The target was a TIGR04076 family protein, with this sequence: MTETPDGDMDIYDLRVTVDRIEGRSVCGMAVGDHFELTDSAHLKLPDGQHFCVYALASVLPFLAAKQRDLAAGDWLAQDSHFACPDPEERLVMKVERTCRRRMNSADLT

The starting design was a 73-residue minibinder: SRLERAEALFAESFSTQMRLFKDYHQGEPGVTEETHLRDQGENQRRFLKQMRALGYSILETLAIMVRMMRQMQ

Backbone model:
């Protein structure tokens, strides 16, 4: 279902958004700040915005799995909120699938 | 080696995160969004502290995480 015999497969674009900050922001981020991961490997930020590398580290290991179709019982396929490690900031991120794209596995890294 | 220990710490942190998602999405008694997110943050903080104690910067930690992610694909 996810990959054809010719290597074609669906890959989701992702958007990672700061959903809430319940404490004091320490990395200069605000609710609504985001980045996108498009076309498998393109990391995109809005012009003039930053994204804290510590917040990125909290989500990065799971993005590859969230880009792909997953079995119904795989919890990585479900809606996910990720907590930043800073207990004073209490920053929470939401990871969403946005666009579904057909790509060929030979072109993926 | 230090790298082998780092890889083990990442694998443990990743496995813990997966269990936290499973418990929350299966409706495990006593697990709320608030406790789920608190436990996630504590897990990530522990992992980052352990990597720092091994002498890794945040960028080195991210590089190790990317390497481990590629192996899980």

The site combined a helical stretch of the target (V53 to F62), a patch around W75, a strand carrying H81, F82 and A83, and the loop containing P85 and P87. The binder's first helix lay over target P61, F62 and W75, its second followed the strand and loop, and its third met target V53, Y54, A57 and P61.

All structures here were generated by a model, and their effects on binding were computed from them rather than measured. Each round added mutations to the baseline, the best design up to that point.

## Round 1: Q40R + I58G

Q40R + I58G was predicted to impair binding. In the binder's second helix, Q40 had hydrogen-bonded to the backbone of target H81 and A83, while I58 in the third helix had rested against target V53 and Y54. The mutant could not be placed reliably, so its contacts were unknown. Either the bulky new charge or the loss of a hydrophobic side chain could have been responsible, and the baseline stayed.

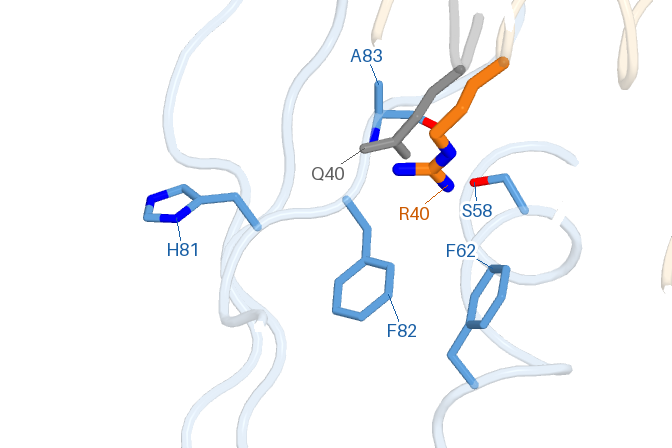
Q40R with target H81, F82 and A83, showing the old side chain in gray, the new one in orange and target residues in blue. Here and below, any dashes link polar atoms that lie close in one sampled model; the discussion ignores those that don't recur across predictions.

## Round 2: E33L + L48F

E33L + L48F left predicted binding about the same. Leucine at binder position 33 gave up the salt bridge to target R20 and found no lasting partner. The ring of F48 kept leucine's contact with target P85 and also reached A57 and S58. The two effects may have cancelled, or both may have been small. Neither mutation was kept.

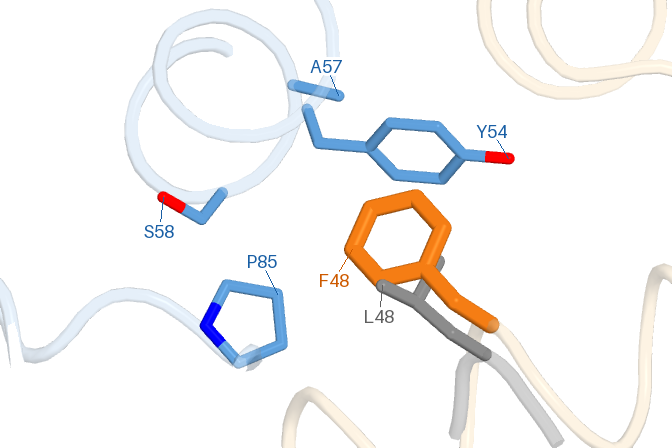
L48F with target Y54, A57, S58 and P85.

## Round 3: E33K + I58F

With E33K + I58F, predicted binding again hardly moved. Binder K33 lay against target H81 instead of pairing with R20, and F58 added target A57 to the existing V53 and Y54 contacts. A second loss of the salt bridge without a net cost suggested that it was dispensable. The baseline was unchanged.

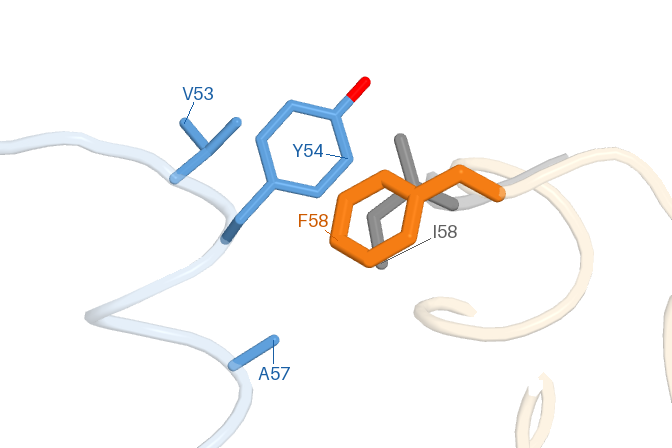
I58F with target V53, Y54 and A57.

## Round 4: Q40S + Q44L

Q40S + Q44L had no clear effect on predicted binding. The short serine lost the binder's hydrogen bonds to the backbone of target H81 and A83. One helical turn away, L44 touched target A57 and S58 as well as P85. This added nonpolar contact may have compensated, but the pair was not kept.

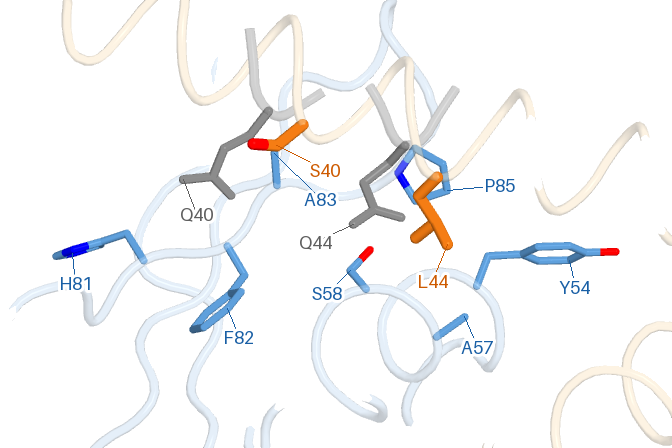
Q40S + Q44L with target A57, S58, H81, A83 and P85.

## Round 5: Q26E + G41R

Q26E + G41R was predicted to improve binding by a large margin. Binder position 26 had no persistent target contact before or after. G41, in the second helix, had only grazed target A83, C84 and P85, whereas R41 reached across to P85 and R90. Arginine's long chain can cover a surface that glycine leaves open, and it also favors a helix more. That made G41R the likelier cause, although it was not tested alone. Both mutations entered the baseline.

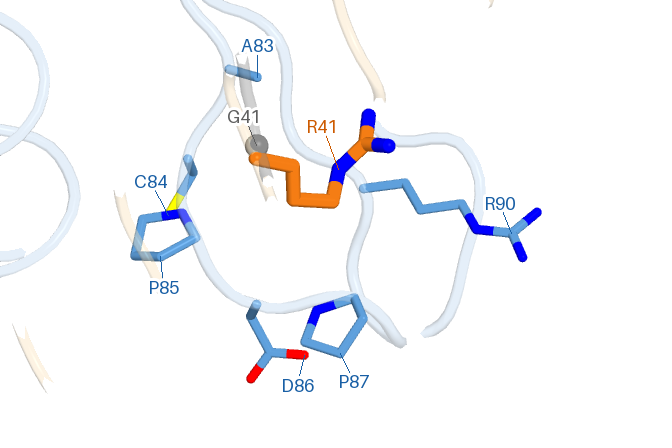
G41R with the target loop, including P85, P87 and R90.

## Round 6: F21M + M69I

F21M + M69I was predicted to improve binding. In the binder's first helix, F21 had touched target W75, S80 and F82, and M21 retained the two aromatic partners. In the third helix, I69 met target L60 and P61 just as methionine had. The contacts did not explain the gain, though flexible methionine may have fitted between the rings more easily. The pair was carried forward.

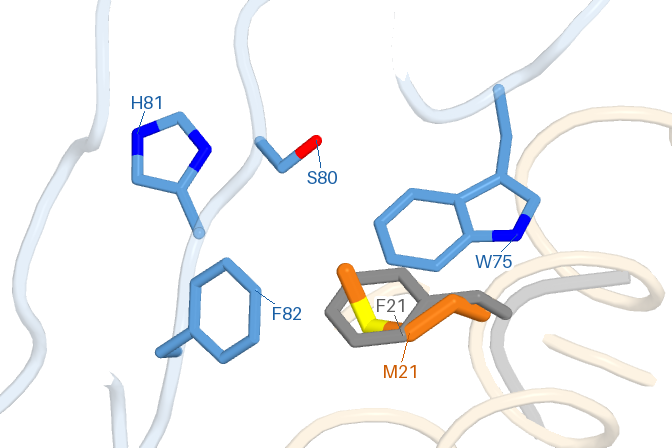
F21M with target W75, S80 and F82.

## Round 7: H25M + I58V

The model predicted that H25M + I58V would impair binding. Binder H25 had leaned on target W75 and hydrogen-bonded to Q78. Methionine touched both but made no such bond. The smaller V58 still met target V53 and Y54, leaving the lost polar interaction as a plausible cause. The baseline was retained.

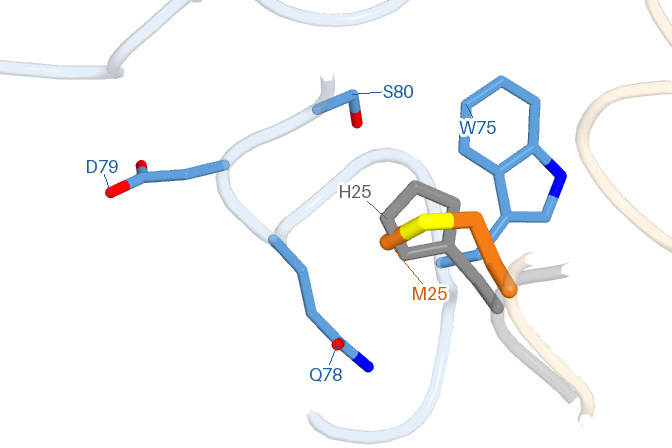
H25M with target W75, Q78 and S80.

## Round 8: E33M + R45L

Predicted binding was essentially unchanged by E33M + R45L. Binder M33 traded the salt bridge with target R20 for contact with H81. L45 touched target P85 and P87, where arginine had touched only P87. Leucine is a natural partner for nonpolar proline rings, but the wider contact brought no net benefit, and neither mutation was adopted.

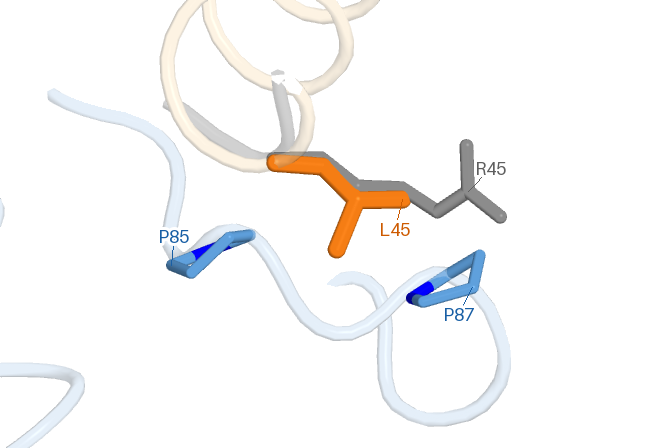
R45L with target P85 and P87.

## Round 9: T16I + L37M

For T16I + L37M, the prediction was improved binding. Binder position 16 stayed out of regular contact with the target. In this baseline, L37 had reached only target V92, while the longer M37 spanned H81, A83 and V92. An unbranched chain may have followed the strand surface better, though an indirect contribution from I16 could not be excluded. Both joined the baseline.

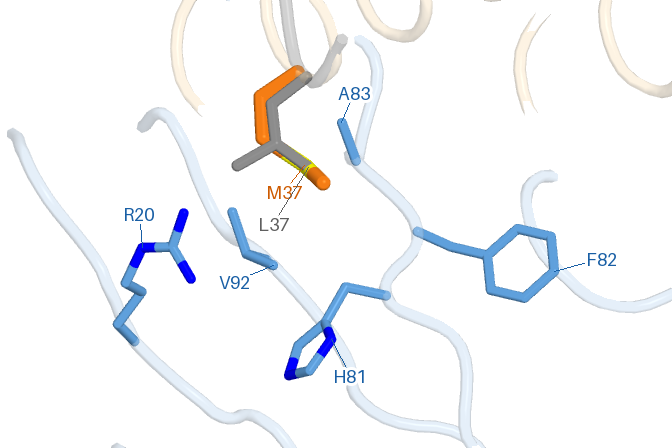
L37M with target H81, A83 and V92.

## Round 10: E26Q + Q44N

E26Q + Q44N made little difference to predicted binding. Binder position 26, restored to glutamine, still had no target partner, which supported G41R as the main contributor in round 5. The shorter N44 lost glutamine's contact with target S58, kept P85 and hydrogen-bonded to the backbone of A83. The baseline kept E26 and Q44.

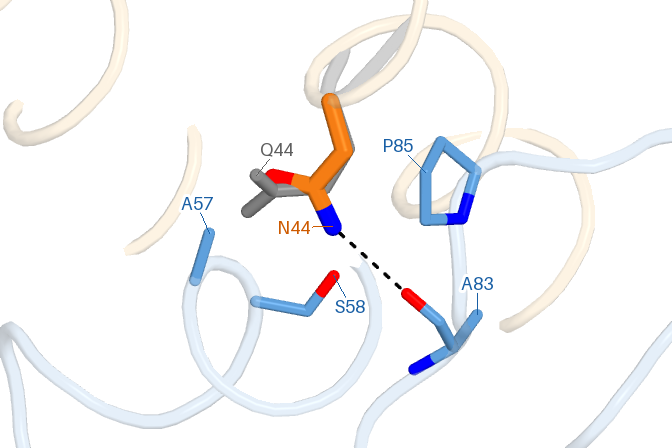
Q44N with target S58, A83 and P85.

## Round 11: R45L + Q73T

R45L + Q73T was predicted to leave binding much as it was. Binder L45 again covered target P85 and P87. At the binder's C-terminus, Q73 had brushed target A64 and R68, and threonine brushed only A64. Both positions appeared tolerant, and neither mutation was kept.

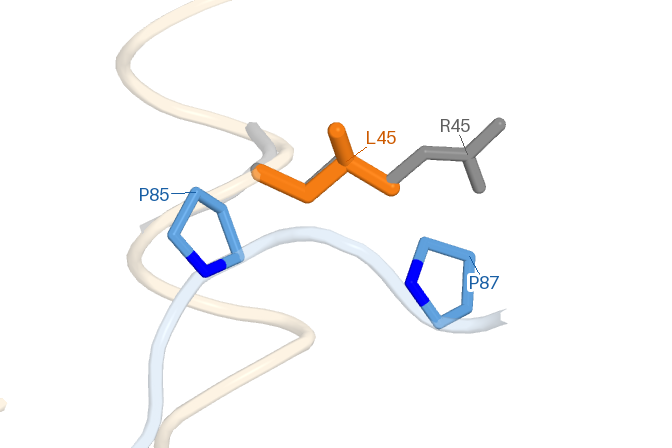
R45L with target P85 and P87.

## Round 12: M21I + R70N

M21I + R70N was predicted to impair binding severely. Binder I21 held target W75 but lost F82, and binder Q40 lost its nonpolar contacts with F82 and A83. Isoleucine branches close to the backbone and may have lacked methionine's reach. R70N also removed a faint contact with target T109, so the cost could not be assigned to one position. The baseline stood.

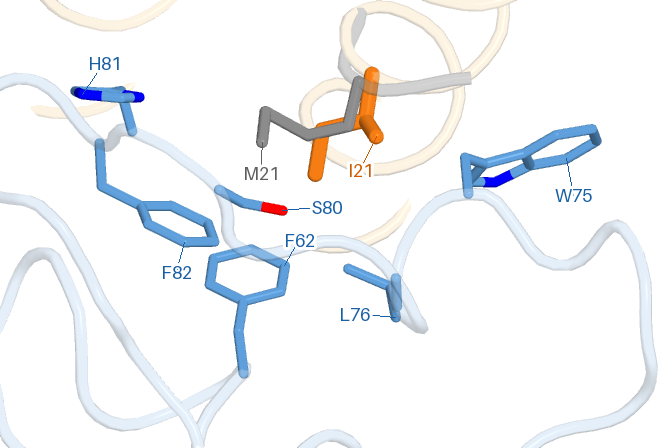
M21I with target F62, W75 and F82.

## Round 13: Q40K + R70Y

Q40K + R70Y brought a large predicted loss of binding. Binder K40 formed a salt bridge with target D79 and kept the backbone hydrogen bond to H81, but gave up the bond to A83 and the close fit against F82 and A83. The new charge pair may have been a poor exchange. Y70 lost the faint contact with target T109, and since R70 was also replaced in round 12, it might have mattered more than its contacts implied. Neither mutation was kept.

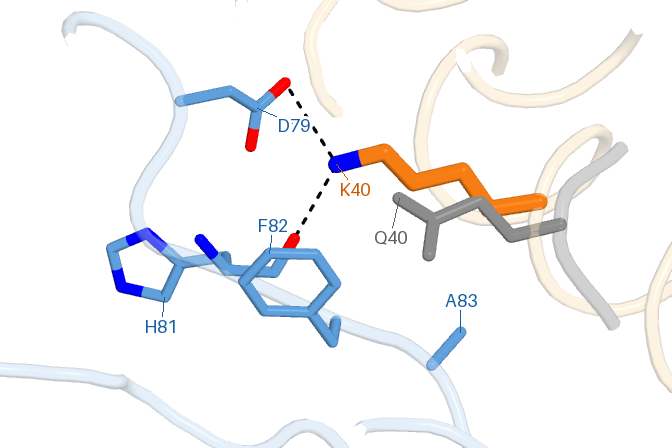
Q40K with target D79, H81, F82 and A83.

## Round 14: R45M + L48N

R45M + L48N was predicted to impair binding. Binder M45 touched target P85 and P87, as the tolerated leucine had. L48 had bridged target Y54 and P85, but the small, polar asparagine only skimmed P85, making this the more likely source of the loss. Binder R41 also sat close to the like-charged target R90. The baseline remained.

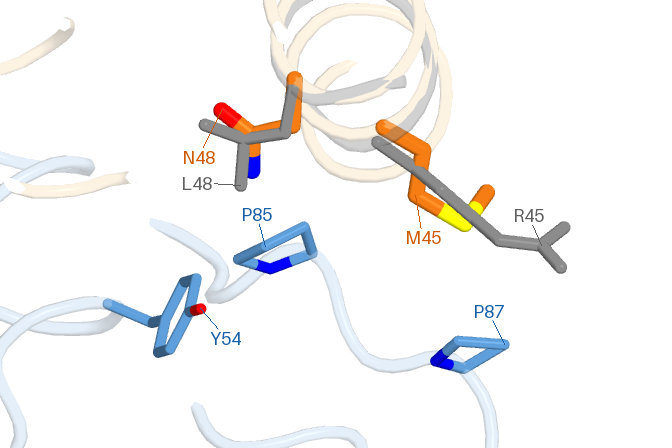
R45M + L48N with target Y54, P85 and P87.

## Round 15: F14L + Q40E

Binding was predicted to be strongly impaired by F14L + Q40E. Binder L14 still touched target P61 and F62, though with a smaller side chain. E40 stayed against target F82 and A83 and kept the backbone hydrogen bond to A83, but lost the one to H81. Glutamine can both donate and accept hydrogen bonds, whereas charged glutamate only accepts and is costly to bury. That may explain the loss, though F14L could have contributed. The pair was discarded.

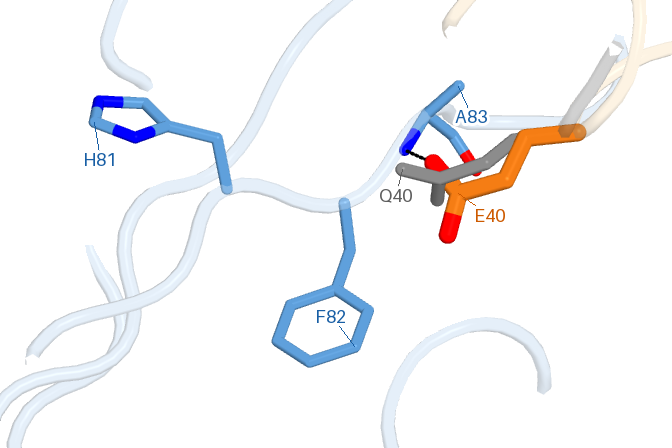
Q40E with target H81, F82 and A83.

## Round 16: I58P + V66I

I58P + V66I produced no clear shift in predicted binding. Binder P58 kept target Y54 but lost V53, while I66 turned a marginal contact with target L60 into a firmer one. Proline often disrupts helices, but may have been tolerated here near the start of one. This tolerance at position 58 also pointed toward H25M as the cause in round 7. The baseline did not change.

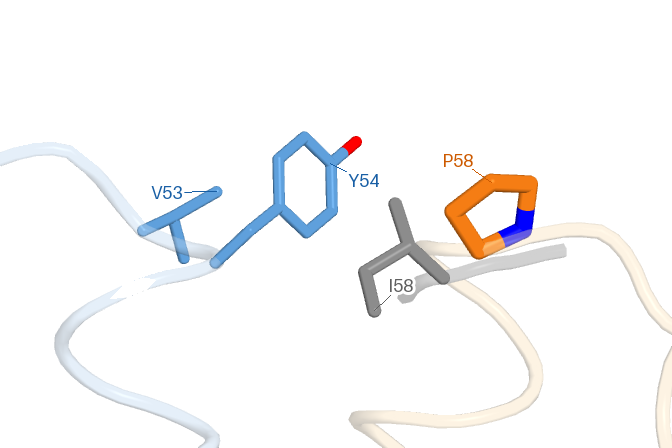
I58P with target V53 and Y54.

## Round 17: M21V + Q44D

M21V + Q44D was predicted to impair binding sharply. Binder V21 touched target F62 and W75 but, like isoleucine, missed F82. D44 hydrogen-bonded to target S58 and lost contact with P85, while binder Q40 lost its hold on target A83. Both the short branched chain and the new negative charge may have loosened this region. Neither was carried forward.

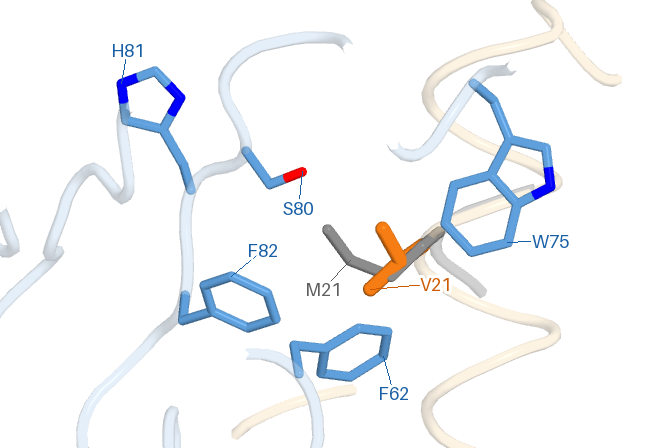
M21V with target F62, W75 and F82.

## Round 18: M21R + L62F

The prediction for M21R + L62F was impaired binding. Binder R21 kept target W75 and F82, adding a salt bridge with D79 and a hydrogen bond to the backbone of H81. Binder F62 touched target L56 and L60 in addition to A57. However, binder M37, Q40 and Q44 lost contacts with target A83, F82 and S58, respectively. The larger side chains may have displaced the second helix, and the baseline was kept.

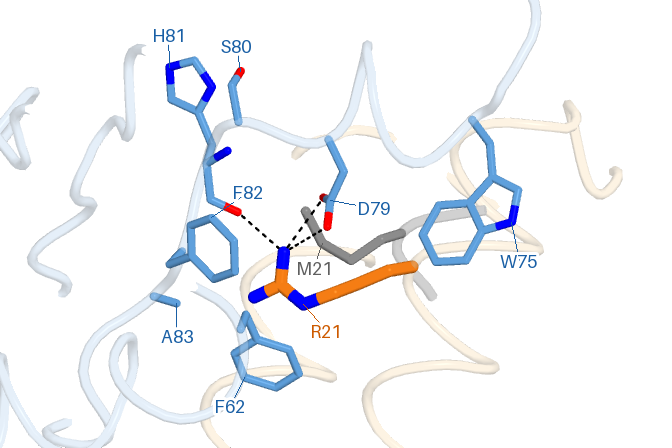
M21R with target W75, D79, H81 and F82.

## Round 19: K22S + Q44N

K22S + Q44N was predicted to be roughly neutral for binding. Binder position 22 only grazed target W75 with either side chain. As in round 10, N44 touched target P85 and hydrogen-bonded to the backbone of A83, apparently a fair exchange for glutamine's contact with S58. Neither mutation was adopted.

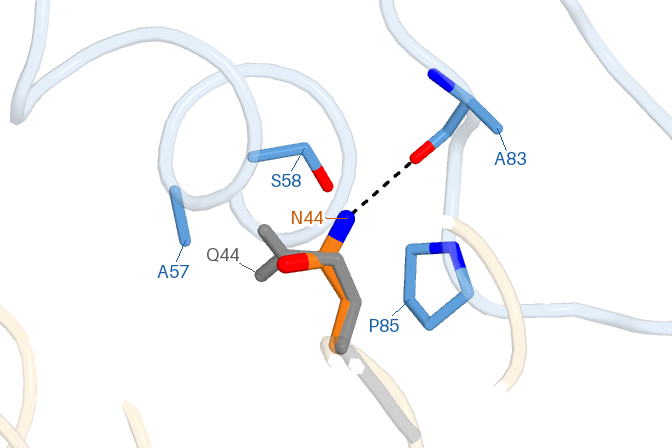
Q44N with target S58, A83 and P85.

## What the predictions favored

The best design came from round 9 and carried T16I + F21M + Q26E + L37M + G41R + M69I. Its interface was modelled with confidence, and it was predicted to bind far better than the start.

Its sequence was: SRLERAEALFAESFSIQMRLMKDYHEGEPGVTEETHMRDQRENQRRFLKQMRALGYSILETLAIMVRMIRQMQ

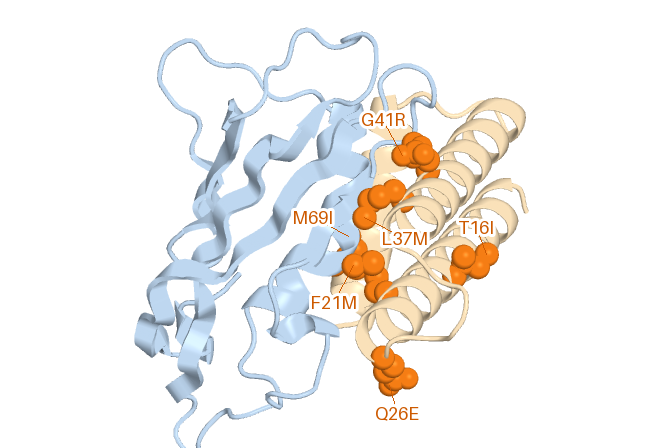
The final complex, with the target in pale blue, the binder in pale orange and side chains that differ from the start as orange spheres.

The predictions favored a binder that covered the target's aromatic and proline-rich surface with long or hydrophobic side chains. Because mutations came in pairs, each preference was an inference. The best design placed methionine at binder position 21 between target W75 and F82, methionine at 37 along H81, A83 and V92, and arginine at 41 over the loop near R90. Binder position 48 appeared to need a sizeable hydrophobic residue against target P85, while F10, F14, M65 and I69 surrounded target P61.

Among the polar positions, the predictions favored neutral glutamine at binder position 40, bonded to the backbone of target H81 and A83, although serine was tolerated alongside L44. Histidine at 25 suited the edge of the W75 patch. Binder positions 33 and 45 were permissive, as were 44 for the uncharged residues tried and 58 for phenylalanine or proline.

The changes to avoid were those that accompanied predicted losses: a charge at binder position 40, isoleucine, valine or arginine at 21, a small polar residue at 48 and, less certainly, aspartate at 44 or replacement of R70. Neither new salt bridge to target D79 came with better predicted binding, which argued for preserving the fit around target F82 and A83 over adding charge pairs.